Side-chain edits in an antibody Fv against a Bacillota nuclease

The target, a nuclease from Bacillota: MIENDVEKYLVERIAKIGGLAWKLTSPGISGVPDRIVIYHGKLYFIEVKRPGSKMRKLQEYRRKELGRQGFEVICLDSKKRVDIFIDEMKRGDGK

The starting antibody: VH: EVQLVESGGGLIQPGGSLRLSCVVSGFTINIYSISWIRQAPGKGLEWVSVITDEGKTKYADSVKGRFTISRDSSQNTLYLQMNSLRAEDTAVYYCARRKFSIDAWGQGTLVTVSS VL: DIQMTQSPSPLSASVGDRVTITCQASQDIDLYLNWYQQKPGKAPKLLIHDASYLRAGVPSRFSGSGSGTDFTFTISSLQPEDIATYYCQQKYKSPVTFGGGTKVEIK

Here is the predicted structure of the unmutated complex.
């Protein structure tokens, strides 16, 4: 499965439920997560990976930086993982 | 850096009351769901209660009606009010942050309920 | 509530051994299962989420697999620092529930 297919699937699925899946860039800062997902007042940092691939060293560093600020980076490496993420997001924690 | 620090544990007699506190830093308490999870000595982990980012609360059947979870966003603090304590409530009590998974835990505070 | 059953418990192995822990759910939980490591005197630490997804910073010798009701956690080559109790936990349905734990010891 190609990384672009997973990312396109994420964007399409988020759009269908009325959410936003914006590309995240930070000029001058490499390794930031691929996307920000926004849905019903909540924000998620998303890294899209090829199936079986690992976080690159710089992406890992950025993930740790965000972790220190209290944010998790969610890695999605398949359409199934995207489906699980969306289901969990829609269910909410304890809703 | 994300930290959760529990306090308020101690020795109490059956039927007594105790209030646990969990001060969080590195995130605002009302952005995530925060849970109390306990571990009896030598035993496994047991979920106790949760308060969601929107303020909805849920309780394990074993504590429902006796325990109350609450939060104070201005102090970034989670509370667990424990009433009518029983010997089986003896455990280390952890507070833990959850978005999809429980990804940060405090060090725990020990509650001992004994005559 | 969804009951989670772990085996074996306890488990003794030598350094370098492949260690396998299983977890069975009382109903289908799809991929909504996490694995935690708890070292003596410390709080639990998330290692694997959604059955097989390794958390950043967790050594690659740890892995997870399975779906539905049967899940497996594997340490490919046991190291001395892996002495801990390991818990599975379902996040499919409230309340979240944990397995009984598997204490891993070095022979």
């Amino acid at each position: 499965m190609i990384e672009n297919d997973v990312e396109k699937y994420l964007v399409e699925r988020i759009a269908k439920i009325g959410g936003l899946a914006w590309k995240l860039t930070s000029p001058g800062i490499s390794g930031v997560p691929d996307r920000i997902v926004i849905y019903h007042g909540k924000l998620y940092f998303i890294e899209v990976k090829r199936p079986g691939s690992k976080m690159r060293k710089l992406q890992e560093y950025r993930r740790k930086e965000l972790g220190r600020q209290g944010f998790e980076v969610i890695c999605l490496d398949s359409k199934k993982r995207v489906d699980i993420f969306i289901d969990e997001m829609k269910r909410g924690d304890g809703k | 850096e994300v930290q959760l620090v529990e306090s308020g544990g101690g020795l109490i007699q059956p039927g007594g009351s105790l209030r646990l506190s969990c001060v969080v830093s590195g995130f605002t308490i009302n952005i995530y769901s925060i849970s109390w999870i306990r571990q009896a000595p030598g035993k496994g982990l047991e979920w106790v209660s949760v308060i969601t980012d929107e303020g909805k609360t849920k309780y394990a059947d074993s504590v429902k009606g006796r325990f109350t979870i609450s939060r104070d966003s201005s102090q970034n603090t989670l509370y667990l009010q424990m009433n009518s304590l029983r010997a089986e409530d003896t455990a280390v009590y952890y507070c833990a942050r959850r978005k999809f998974s429980i990804d940060a835990w405090g060090q725990g505070t020990l509650v001992t309920v004994s005559s | 509530d969804i009951q989670m059953t772990q085996s074996p418990s306890p488990l003794s192995a030598s350094v370098g051994d492949r260690v396998t822990i299983t977890c069975q759910a009382s109903q289908d939980i799809d991929l909504y299962l996490n694995w935690y490591q708890q070292k003596p005197g410390k709080a639990p630490k998330l290692l694997i989420h959604d059955a097989s997804y390794l958390r950043a910073g967790v050594p690659s010798r740890f892995s997870g697999s399975g779906s539905g009701t049967d899940f497996t956690f594997t340490i490919s080559s046991l190291q001395p620092e892996d002495i801990a109790t390991y818990y599975c936990q379902q996040k499919y349905k409230s309340p979240v529930t944990f397995g009984g734990g598997t204490k891993v010891e070095i022979k």

The site lies mainly on the target's last helix (K80 to R91), neighbouring strands bearing Y44 and I74, and the tail ending at K95. It combines a hydrophobic patch with many charged side chains. Antibody residues are marked heavy or light, unmarked residues are the target's, and numbering is sequential along each chain. All structures and binding changes here are computer predictions, with nothing measured at the bench. Each mutant is made from, and compared with, the best design so far, called the parent.

Q: Will light L31→W with light Y92→D let the antibody engage the target more strongly?

A: No, it is predicted to engage far less strongly. In the parent, light L31 rests against K80 and I84, and the backbone of light Y92 hydrogen-bonds to R91. The mutant cannot be placed reliably, so its contacts are unknown and neither edit can be blamed alone.

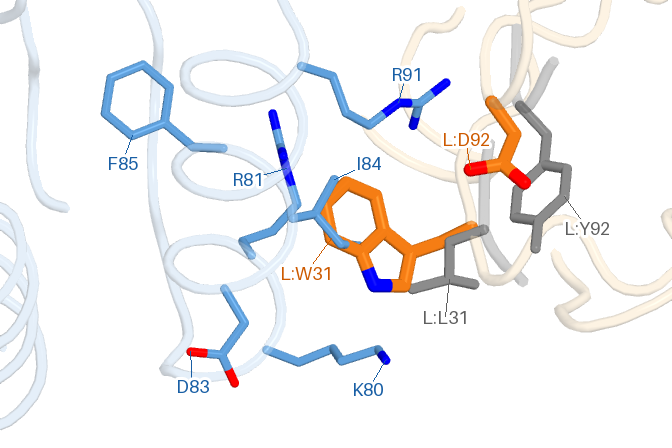
Light L31→W and Y92→D laid onto the parent's pose near K80, I84 and R91, with old side chains gray, new ones orange and target residues blue. In every panel, a dashed line is a polar contact in that particular model; some don't hold up in repeat predictions, and the text doesn't count them.

Q: Would the heavy R98→K mutant bind more weakly than the parent, or more strongly?

A: Probably neither; the predictions are roughly equal. The arginine lies against D93 and forms a salt bridge with it, whereas the lysine touches K95. That bridge appears dispensable, and the parent stays.

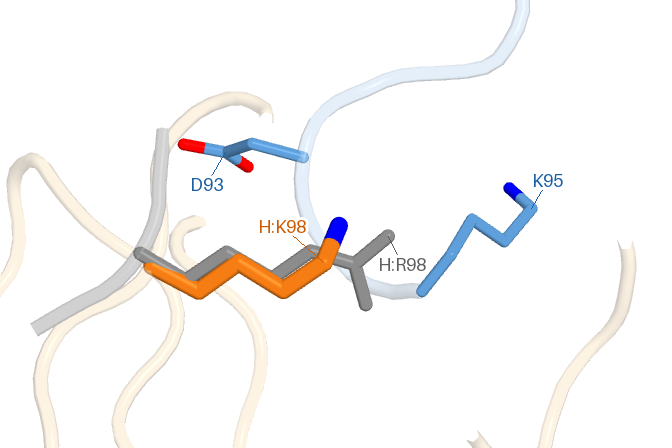
Heavy R98→K beside target D93 and K95.

Q: What would you expect light K91→Q to do to binding, if anything?

A: It is expected to weaken it greatly. Light K91 forms a salt bridge with E88, which neutral glutamine cannot do. The mutant has no dependable pose, but the missing charge is a plausible cause.

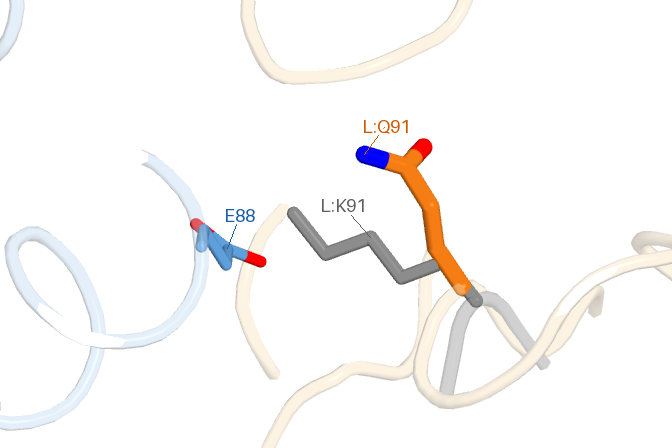
Light K91→Q laid onto the parent's pose near target E88.

Q: Is the light Y32→N mutant worse at binding than the parent?

A: Yes, far worse in the prediction. The tyrosine covers I84 and E88 and hydrogen-bonds to D87. The mutant's placement is uncertain, though asparagine is presumably too small to do both jobs.

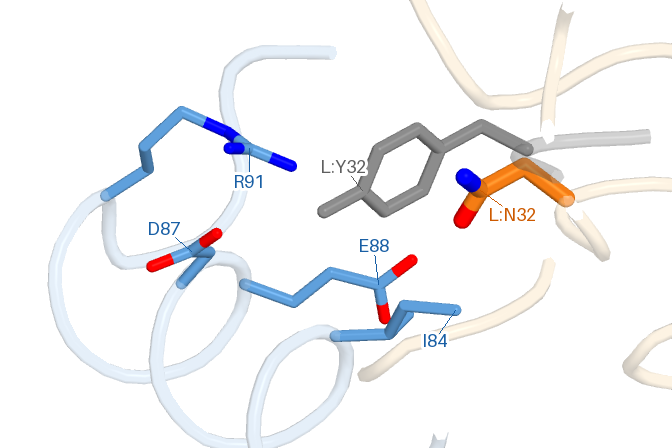
Light Y32→N with target I84, D87, E88 and R91.

Q: Will light Y32→I give the antibody a stronger hold?

A: No, the computed hold is much weaker, again without a trustworthy pose. Isoleucine is hydrophobic but lacks the flat ring and the hydroxyl that reaches D87, suggesting that greasiness alone is not enough.

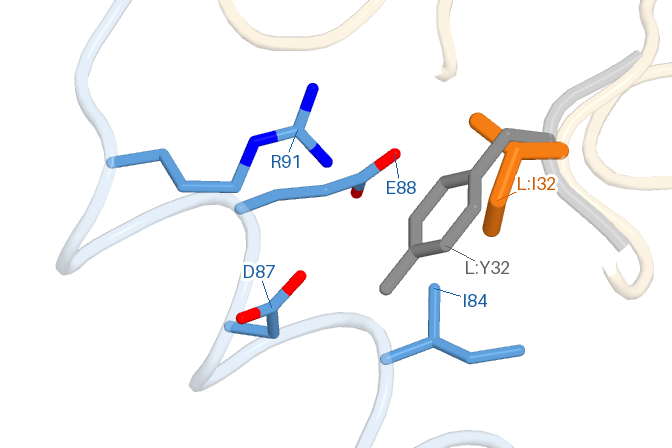
Light Y32→I laid onto the parent's pose near target I84, D87 and E88.

Q: Would light D50→E make binding weaker or stronger?

A: Stronger, by prediction, and this mutant becomes the parent. The aspartate forms a salt bridge with R81 but sits near the like-charged E88. The glutamate hydrogen-bonds to R81 through its backbone, while light L31 gains packing against R81 and light S52 and Y53 gain hydrogen bonds to it. The benefit may come from this wider grip more than from glutamate itself.

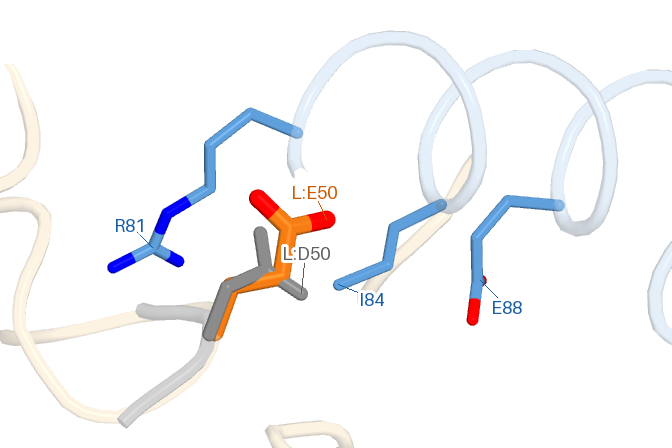
Light D50→E with target R81, I84 and E88.

Q: What effect, if any, should heavy F100→L have on binding?

A: It is predicted to strengthen it, and the edit is carried forward. Both side chains nestle among Y44, I74, F85, E88 and M89. Elsewhere, heavy S33 loses a hydrogen bond to the D93 backbone, and light S94 loses packing against K95. Leucine may fit the patch more comfortably, but the contacts do not explain the gain.

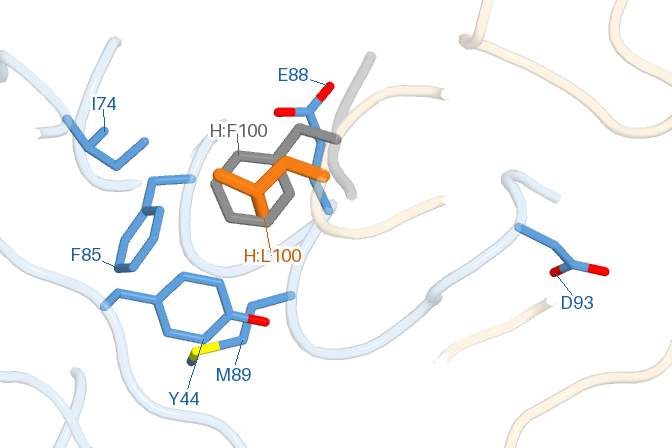
Heavy F100→L among target Y44, I74, F85, E88 and M89.

Q: Is light S52→N worse for binding?

A: No, the predictions are comparable, so the parent stays. Asparagine keeps the serine's hydrogen bond to R81. Light Y53 loses its hold on R81 while light H49 gains a hydrogen bond to E72, perhaps an even trade.

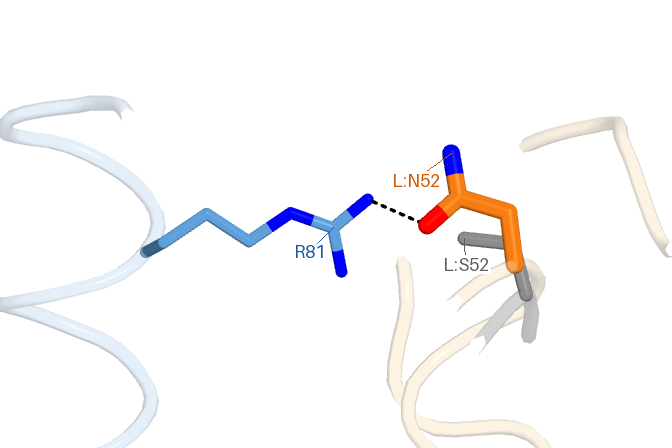
Light S52→N beside target R81.

Q: Will heavy T52→I with heavy R98→H let the antibody bind more strongly?

A: No, less strongly as modelled. Heavy position 52 still only grazes D93, and heavy position 98 still lies against it. Light K91, however, gives up its salt bridge with E88 and touches D93, while light E50 gains a salt bridge with R81 and packing against I84. The lost bridge may outweigh those gains, though neither edit can be singled out.

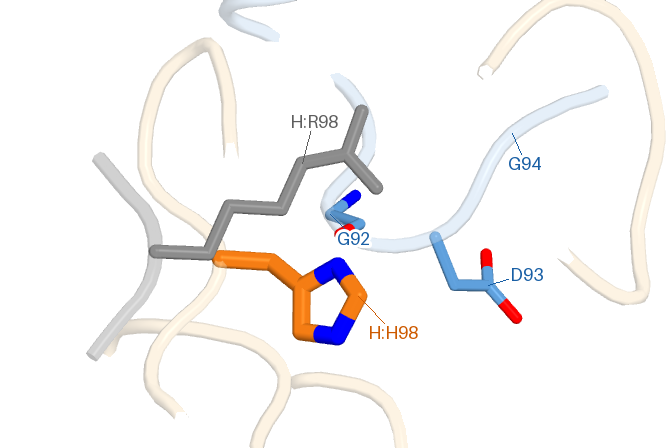
Heavy R98→H with target G92, D93 and G94.

Q: Would the light S94→R mutant be a weaker binder or a stronger one?

A: Most likely neither, as its computed binding is about level. The serine only brushes the target's tail, while arginine lies along K95 and hydrogen-bonds to its backbone. Contacts with a presumably mobile chain end may be worth little, and the edit is dropped.

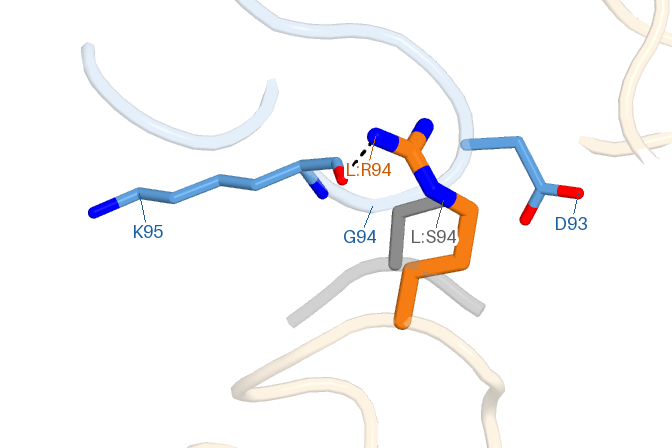
Light S94→R with target D93, G94 and K95.

Q: What would you expect from light Y32→K?

A: A large predicted loss of binding. Lysine still touches I84 and forms a salt bridge with D87, and light E50 gains one with R81. But the ring's packing against D87 and E88 is gone, and charge pairing apparently cannot replace it.

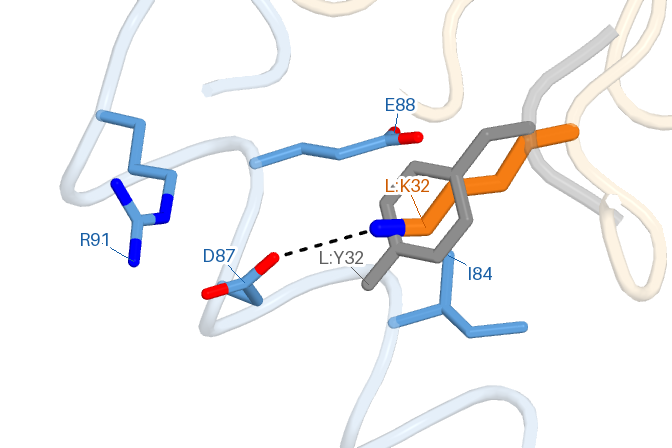
Light Y32→K with target I84, D87 and E88.

Q: Does light Y92→Q leave the antibody worse at binding?

A: No, modelled binding is comparable, and the parent stays. The hydrogen bond to R91 comes from the antibody's backbone and survives, which probably explains why glutamine is tolerated.

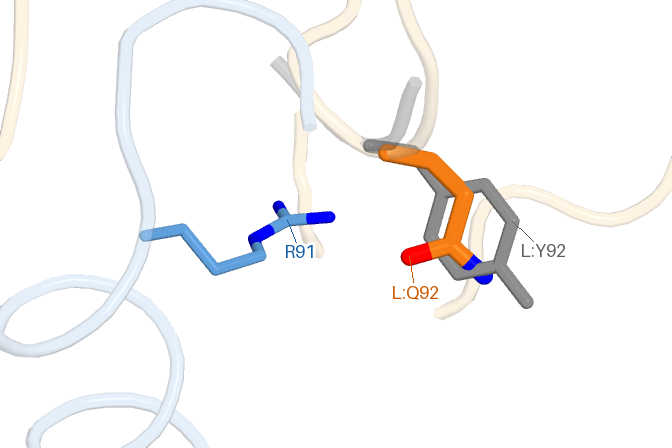
Light Y92→Q beside target R91.

Q: Will light E50→D with light S52→N help the antibody engage more strongly?

A: Yes, according to the prediction, and this mutant becomes the parent. Both positions keep their hydrogen bonds to R81, and either acid sits near E88. Heavy T52 gains packing against D93, while light K91 loses packing against E88. These shifts do not explain the result. Earlier, aspartate trailed glutamate and asparagine alone made no difference, so their effects seem to depend on the surrounding sequence.

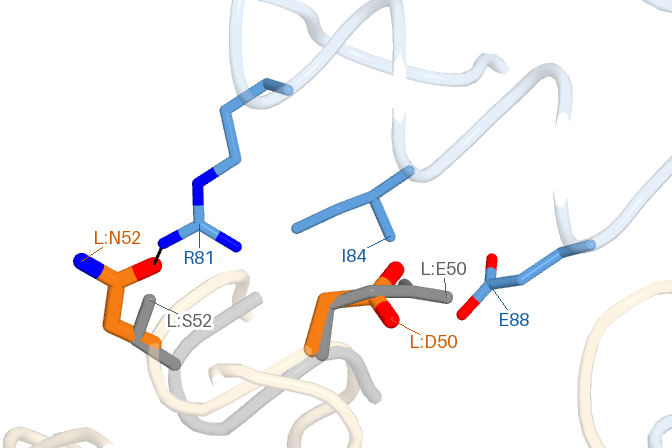
Light E50→D and S52→N with target R81, I84 and E88.

Q: Would light Y53→L with light K93→S weaken binding or strengthen it?

A: Probably neither; predicted binding is similar, and the pair is not kept. Leucine still leans on R81 but loses the tyrosine's packing against C75 and its hydrogen bonds to D77, R81 and the C75 backbone. Light K93 hardly reaches R91 and K95, and serine makes no lasting contact. Why the lost bonds cost so little is unclear.

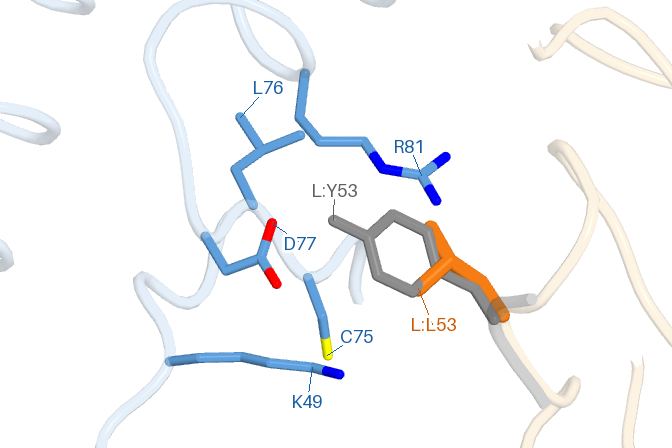
Light Y53→L with target C75, D77 and R81.

Q: Is the light Y32→D mutant a poorer binder than the parent?

A: Yes, it is expected to be far poorer. Aspartate forms a salt bridge with R91 but forfeits the packing against I84 and E88 and the hydrogen bond to D87. Its negative charge near E88 probably adds to the cost of losing the ring.

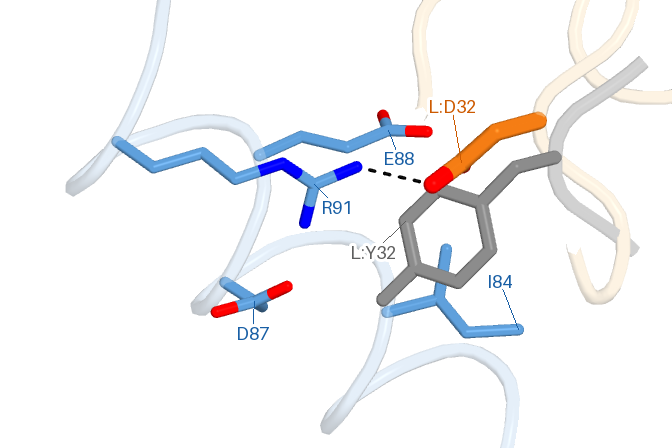
Light Y32→D with target I84, D87, E88 and R91.

Q: Will light A51→V let the antibody hold the target more strongly?

A: No, about as strongly in the prediction, so the parent stays. Neither side chain makes steady contact with the target. Heavy K58 and light S94 gain hydrogen bonds to the tail's backbone and light K91 regains packing against E88, while heavy T52 loses packing against D93.

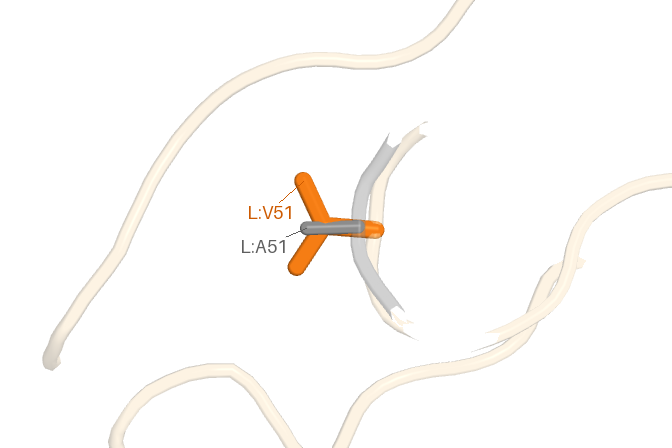
Light A51→V, with no target residue near enough to draw.

The best design overall: VH: EVQLVESGGGLIQPGGSLRLSCVVSGFTINIYSISWIRQAPGKGLEWVSVITDEGKTKYADSVKGRFTISRDSSQNTLYLQMNSLRAEDTAVYYCARRKLSIDAWGQGTLVTVSS VL: DIQMTQSPSPLSASVGDRVTITCQASQDIDLYLNWYQQKPGKAPKLLIHDANYLRAGVPSRFSGSGSGTDFTFTISSLQPEDIATYYCQQKYKSPVTFGGGTKVEIK

It carries heavy F100→L and light S52→N, with light position 50 back at aspartate. It is predicted to bind far better than the start, with moderate confidence in the modelled interface.

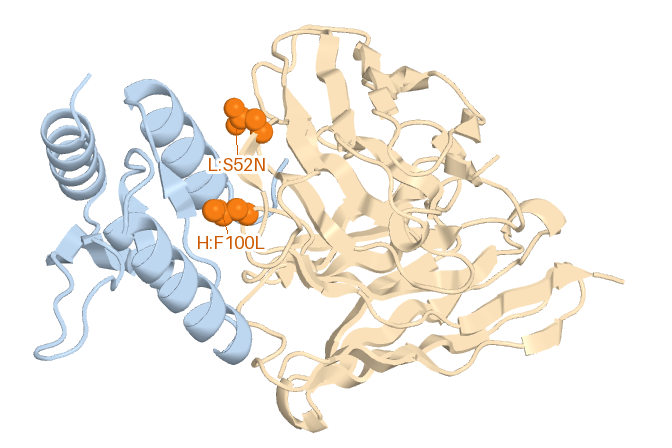
The final complex, with the target pale blue, the antibody pale orange, and heavy L100 and light N52 as orange spheres.

Against this target, the predictions favor tyrosine at light 32, covering I84 and E88 while hydrogen-bonding to D87, and a positive charge at light 91 to pair with E88. They prefer leucine to phenylalanine at heavy 100, on the patch formed by Y44, I74, F85 and M89. Around R81 they favor an acidic residue at light 50 and a small hydrogen-bonding one at light 52, best judged together.

They disfavor replacing light Y32 with a small polar, aliphatic or charged side chain, even one that gains a salt bridge, and they disfavor neutralizing light K91. Light L31→W with Y92→D and heavy T52→I with R98→H both fare poorly as pairs. Extra contacts with the target's tail offer little predicted benefit by themselves.